# A minibinder against the small subunit of phosphomevalonate dehydratase

We begin with an 82-residue minibinder that sets its helices and strands against the small subunit of phosphomevalonate dehydratase from Aeropyrum pernix.

Starting binder: MSSPAGRKLTITFRAPANRRYAVDFYQDEDGEISVEVRSLDPDVDEEMLELLREALEEFLANPMERLVVEDLLDRAAARAAR

Target: MEVLRYRSRPIVGGEAEGPAVVIDSLSFYGEVDPETGVTSGGKPLAGRVAAIRRSRGSTVGSYVIYALKENGVAPLAILMERAEPIVIAGCVLAGIPLYDGLPPEFFERVRDGYRVRVHSDGLVEVLGPGQP

Predicted complex (target, then binder):
């Protein structure tokens, strides 16, 4: 697989590299277990670059994001199409790198387990399904 | 009315173009929490600053989210006491 590159907008900075988890739409309050970091769809967030295209609004989503970090099960970074206020607040408080402005193509081409690298300037590299 | 022992928490982080921001949480004696967001660089990105302000004000509108700030304040106090 060729390396694919995308530009994103850093909101909370931080470099990250790891296996992706890809989620089209996520409610942090309704669909994420803050103690395990596993979504109701069975996808773990811990240790992953979480490509979450959209969040569904939740009045307590920031609390869940904060709790993920406190419980040691937070993603390495969150990549979104457009970050909503609740996600921004949670990531600021938790210190979880957050980037948005990713195009629909990114979410369509990245697969669970692909290696993704995020640079602090917002460059996102898709390195493929498994690289030594 | 003066507050006998207000608490303050500052969180700093980096954003686009290596810009730095500070989020200041203040808690008064009644437990009320307010927030301010500052740019730490002279070249201010007003759009990003407003984005952060809106996000943090929406966050504080929910009483459950205030518990997060209190936990952070407690952890900062514990760290300083070390």
């Amino acid at each position: 697989m060729e390396v694919l590159r995308y530009r994103s907008r850093p909101i909370v900075g931080g470099e990250a590299e790891g296996p992706a988890v890809v989620i089209d739409s996520l409610s942090f309050y309704g669909e994420v277990d803050p103690e395990t970091g596993v979504t109701s769809g069975g996808k773990p967030l811990a240790g992953r670059v979480a490509a979450i295209r959209r969040s569904r609004g939740s009045t307590v989503g920031s609390y869940v994001i904060y709790a993920l970090k406190e419980n040691g099960v937070a993603p390495l970074a969150i990549l979104m199409e457009r970050a909503e206020p609740i996600v921004i607040a949670g990531c600021v408080l938790a210190g979880i790198p957050l980037y948005d402005g990713l195009p629909p193509e990114f979410f369509e081409r990245v697969r669970d387990g692909y290696r993704v690298r995020v640079h602090s300037d917002g460059l996102v590299e898709v390195l493929g399904p498994g690289q030594p | 009315m003066s507050s006998p022992a207000g608490r303050k928490l500052t969180i700093t982080f980096r954003a686009p173009a290596n810009r730095r921001y500070a989020v200041d949480f203040y808690q008064d004696e009644d437990g009320e929490i307010s927030v301010e967001v500052r740019s730490l660089d002279p070249d201010v990105d007003e759009e990003m600053l407003e984005l952060l302000r809106e996000a943090l004000e929406e966050f504080l509108a929910n009483p459950m989210e205030r518990l997060v700030v209190e936990d952070l304040l407690d952890r900062a106090a514990a760290r300083a006491a070390r």

Every structure and outcome here comes from computation, and none from experiment.

The binder's first helix lays L51, A55, L56, E58 and F59 over a nonpolar helical patch of the target: P85, I88, A89 and L93. Its strands reach target V12, V92 and L93. Along its second helix, E65 hydrogen-bonds to the backbone of target Y63, V68 and L72 lean on target Y66, and R75 forms a salt bridge with target E70.

At each step we compare an edited binder with the parent, the best design so far.

## The strands and the tyrosine patch

Step 1 is I11->V, in the binder's first strand, and predicted binding is about unchanged. Isoleucine rests on target L93, while the shorter valine only grazes target V92 and L93. That bit of packing seems dispensable, and the parent stays.

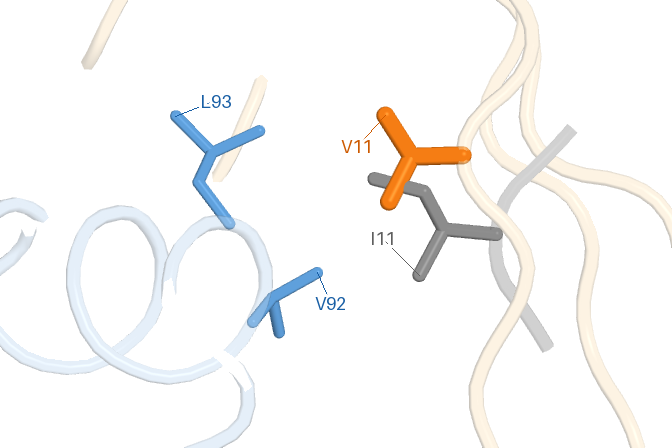
Binder edit I11->V beside target V92 and L93, with the old side chain gray, the new one orange and target residues blue. These views use one predicted model apiece and draw its polar contacts as dashes; the description keeps to bonds found in a majority of the models.

Step 2 makes F13->N on the same strand and comes out level by the score. Phenylalanine touches target V12 and V92. Asparagine keeps V92 and hydrogen-bonds to its backbone, while binder Y21 bonds to the backbone of target I11. Polar contacts may be making up for lost packing. The edit is not kept.

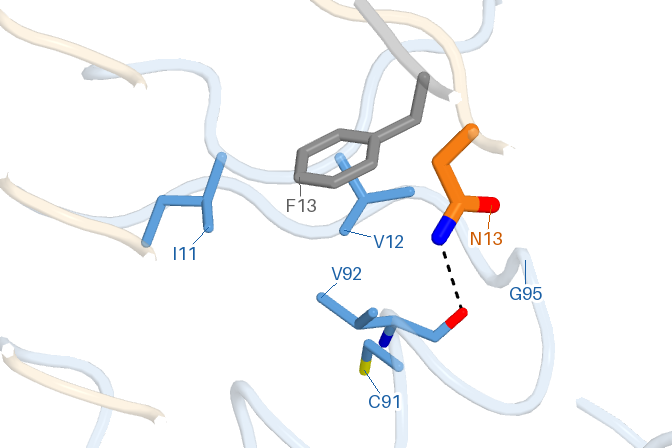
Binder edit F13->N among target I11, V12, C91, V92 and G95.

Step 3, V68->Y in the second helix, is computed to be neutral. Valine contacts both target Y63 and Y66, but the larger tyrosine contacts only Y66. An aromatic ring brings no evident advantage, so valine remains.

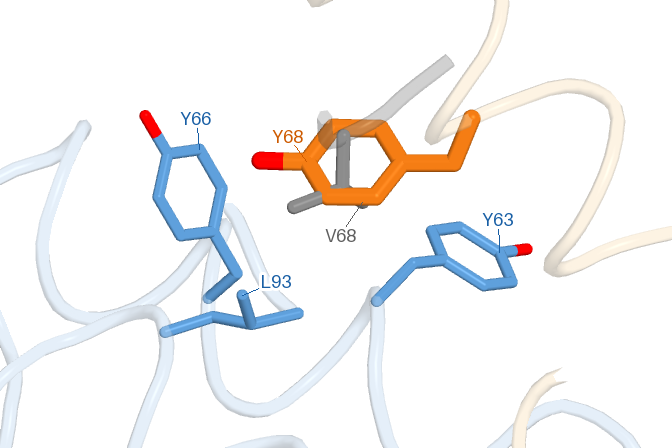
Binder edit V68->Y near target Y63, Y66 and L93.

In step 4 we have A15->M, in the loop after the first strand, and expected binding hardly moves. Methionine settles against target I11, which alanine scarcely reaches. Meanwhile binder I11 and F13 lose their contacts with target L93 and V12, perhaps cancelling the gain. We keep the parent.

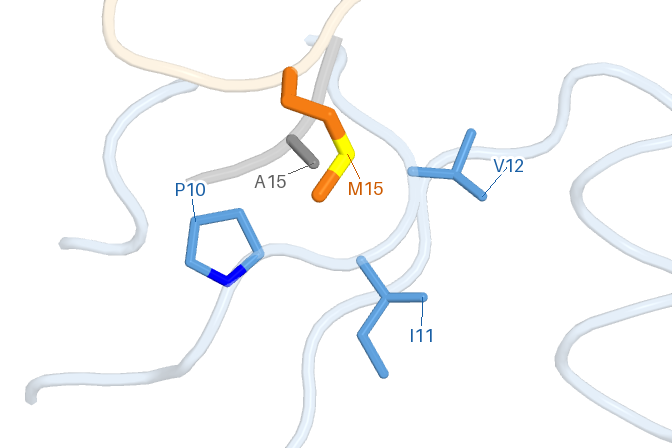
Binder edit A15->M beside target P10, I11 and V12.

Step 5 is V68->A, a tie by the score that leaves the parent in place. Even alanine reaches target Y63 and Y66, which suggests that valine's extra carbons add little.

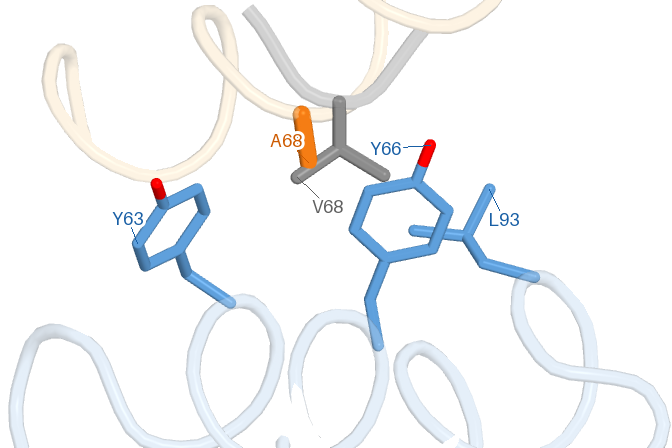
Binder edit V68->A facing target Y63, Y66 and L93.

## The helical faces and the neighboring strands

Step 6 pairs A55->M in the first helix with V68->R in the second, and is predicted to weaken binding greatly. In the parent, A55 fits against target P85 and I88, and V68 against the target's tyrosines. The variant cannot be placed reliably, so we have no new contacts to read. Crowding or a buried charge is plausible, but we cannot separate the edits. Both are dropped.

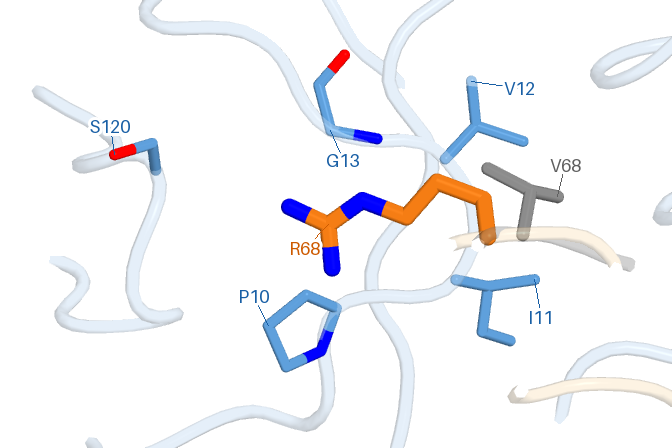
Binder edit V68->R, with the old binder overlaid on the new pose, and target P10, I11, V12, G13 and S120.

Step 7 combines V23->F in the second strand with E65->M, and the result is inferior by the score. Phenylalanine makes fuller contact with target V92 than valine does. Methionine lies against target V60 and Y63, but glutamate's hydrogen bond to the Y63 backbone is gone, as is some packing elsewhere. Losing that bond may matter, though either edit could be responsible. Neither goes forward.

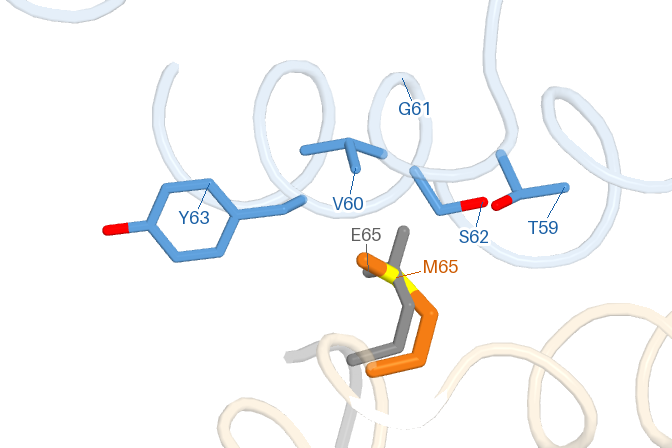
Binder edit E65->M along target T59 through Y63.

Step 8 joins F13->N to E58->L in the first helix, and is predicted to strengthen binding. This time asparagine keeps target V12, gives up V92 and hydrogen-bonds to the backbone of target G13. Binder Y21 again bonds to the backbone of target I11. Leucine covers target P85 as glutamate did, and a nonpolar side chain should suit a proline ring better.

Since F13->N alone is neutral, we can infer that E58->L contributes, either by itself or together with the asparagine. Both edits enter the new parent.

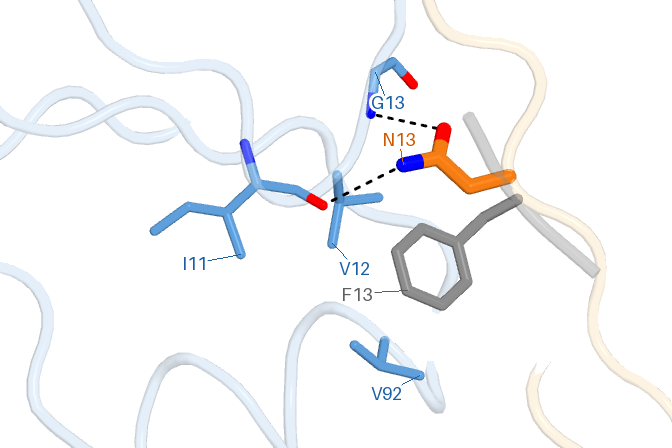
Binder edit F13->N with target I11, V12, G13 and V92.

With step 9, E47->Y in the first helix and L72->W in the second, we expect a far weaker binder. Position 47 goes from no stable contact to a glancing one with target R9. Tryptophan keeps leucine's contact with target Y66 and adds L93. But the whole binder shifts: its Y21 loses the backbone bond, and its M48 and L51 come away from target R9 and I88. Added bulk may be displacing it, although we cannot say which edit does so. We discard both.

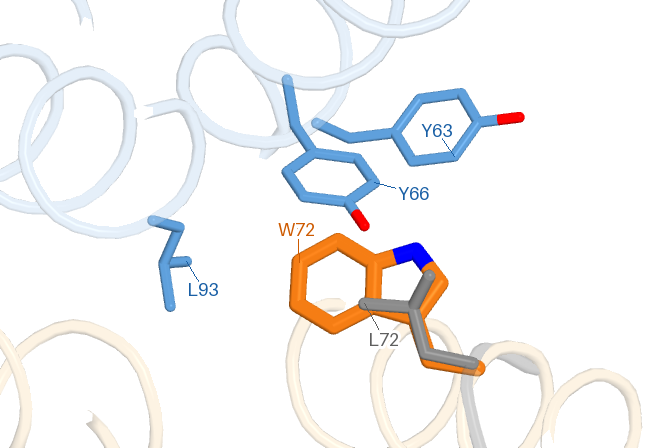
Binder edit L72->W near target Y63, Y66 and L93, with the old binder overlaid on the new pose.

Step 10 brings L56->F and L72->V, one in each helix, with no clear change in predicted binding. Phenylalanine keeps target A89 and spreads across V92 and L93, while valine still reaches target Y66. A close approach between like charges, binder D71 and target E70, also disappears. These contacts look helpful and do not explain the tie. The parent stands.

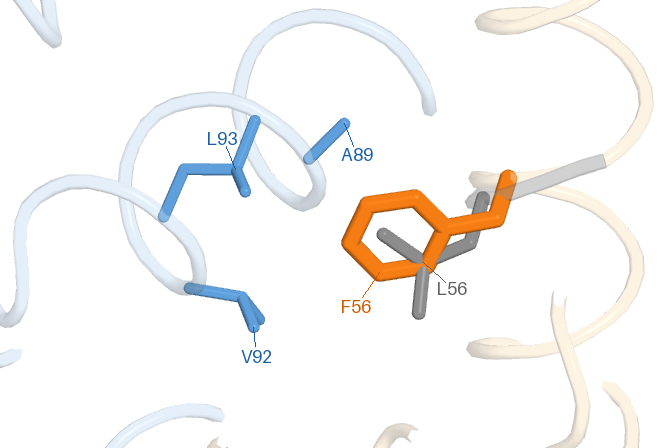
Binder edit L56->F over target A89, V92 and L93.

Step 11, V68->I, is neither superior nor inferior by the score. In this parent, valine touches target L93 as well as Y63 and Y66, whereas isoleucine holds only the tyrosines. The position appears tolerant of several uncharged side chains, and we stay with valine.

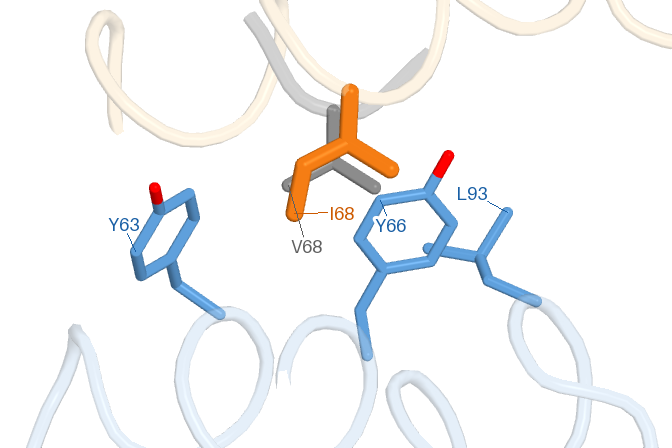
Binder edit V68->I beside target Y63, Y66 and L93.

## The rim and the target's T59 to Y63 segment

Step 12 is the loop edit R19->F, computed to make little difference. Arginine only brushes target R9 and P10, and phenylalanine finds no lasting partner. Nearby binder residues gain packing on target P10 and I11 without apparent benefit, so the edit is left behind.

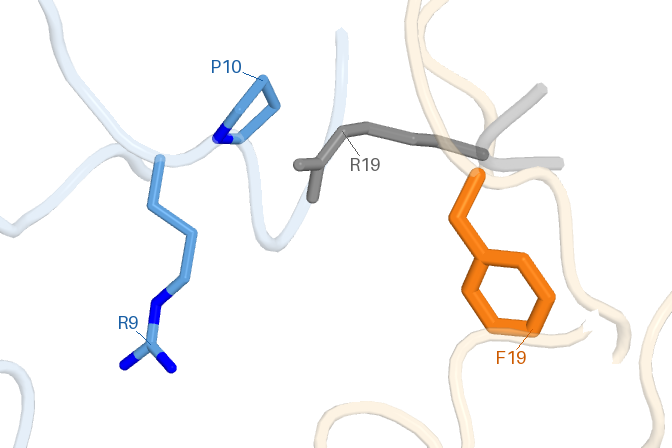
Binder edit R19->F near target R9 and P10.

Step 13, F59->L in the first helix, is slightly superior by the score. Leucine retains target A89 and L93 but lets go of target S62, whose backbone now hydrogen-bonds to binder E65. The smaller side chain may give the glutamate room to settle while still covering the nonpolar patch. This design becomes the parent.

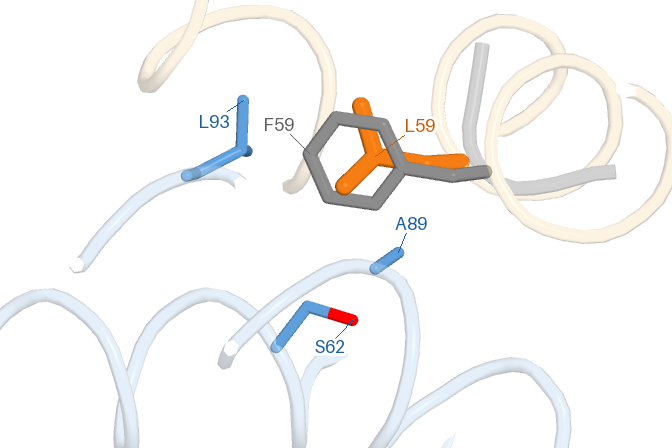
Binder edit F59->L with target S62, A89 and L93.

Step 14 makes E65->N, and we expect about the same binding. Glutamate nestles against target T59, V60 and S62 and hydrogen-bonds along the backbone from V60 to Y63. Asparagine gives up that packing but bonds to the backbone of target T59 and Y63. The negative charge therefore seems optional when another polar group can engage the backbone. The parent keeps its glutamate.

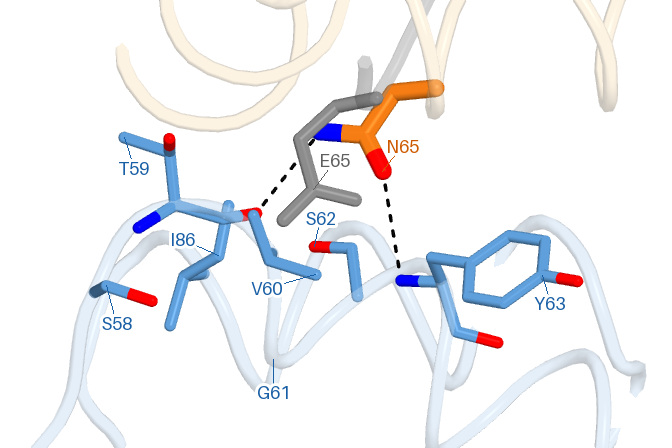
Binder edit E65->N among target S58 through Y63 and I86.

Step 15 couples A55->R with E65->L, and is computed to be strongly unfavorable. Arginine keeps target P85, loses I88, and reaches I86 and T59, hydrogen-bonding to the latter. Leucine touches target T59 and Y63 but makes none of glutamate's backbone bonds. Binder M48, L51 and L56 also lose contacts.

As in step 6, a long side chain may not fit at position 55, and as in step 7, a nonpolar one may leave the target backbone unsatisfied at position 65. Neither cause is isolated, and neither edit is kept.

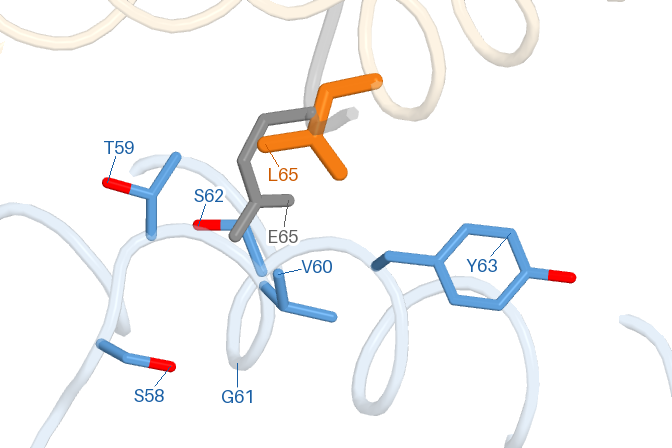
Binder edit E65->L along target S58 through Y63.

## Around target Y66 and E70

Step 16 is D71->R in the second helix, and it is expected to give a stronger binder. Aspartate hydrogen-bonds to target Y66, but it also puts a negative charge near target E70. Arginine makes only light contact with E70, and binder R75 takes over the bond to Y66. A better charge match is a reasonable inference. Relief of repulsion may not be the whole explanation, since step 10 removes that close approach without a gain. We carry this edit forward.

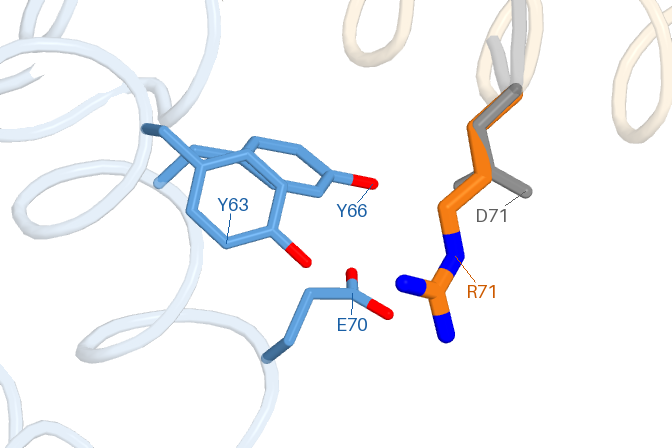
Binder edit D71->R beside target Y63, Y66 and E70.

## The whole interface

The best design carries F13->N, E58->L, F59->L and D71->R. It is far superior to the starting design by the score, and its interface is predicted with confidence.

Final binder: MSSPAGRKLTITNRAPANRRYAVDFYQDEDGEISVEVRSLDPDVDEEMLELLREALELLLANPMERLVVERLLDRAAARAAR

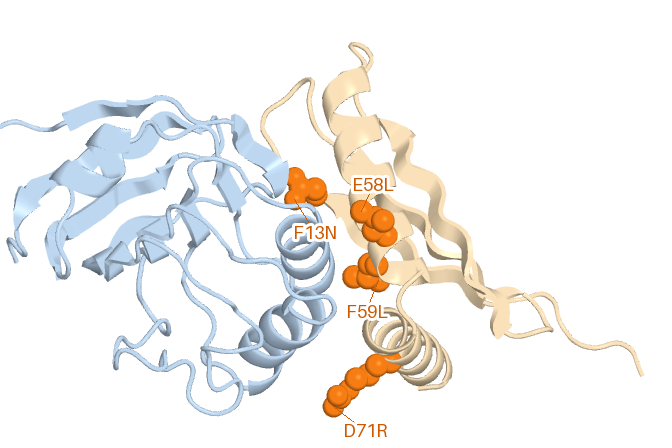
The final complex, with the target pale blue, the binder pale orange and side chains that differ from the start as orange spheres.

So what does this target want? The predictions favor moderately sized nonpolar side chains over its P85 to L93 patch, supplied by binder L51, A55, L56, L58 and L59. On the second helix, binder V68 and L72 cover the target's tyrosines, and enlarging position 68 brings no gain.

Around that core, they favor polar partners for the target's backbone: binder N13 and Y21 near target G13 and I11, and glutamate or asparagine at binder position 65 beside target T59 to Y63. Near target E70 they favor positive charge, from binder R71 and R75.

What to avoid is less certain, because it comes from paired edits. The predictions disfavor designs with a long side chain at binder position 55, a nonpolar one at 65, arginine at 68, or large aromatics at 47 and 72 together. They favor a snug nonpolar core with hydrogen bonds and matching charges around its edge.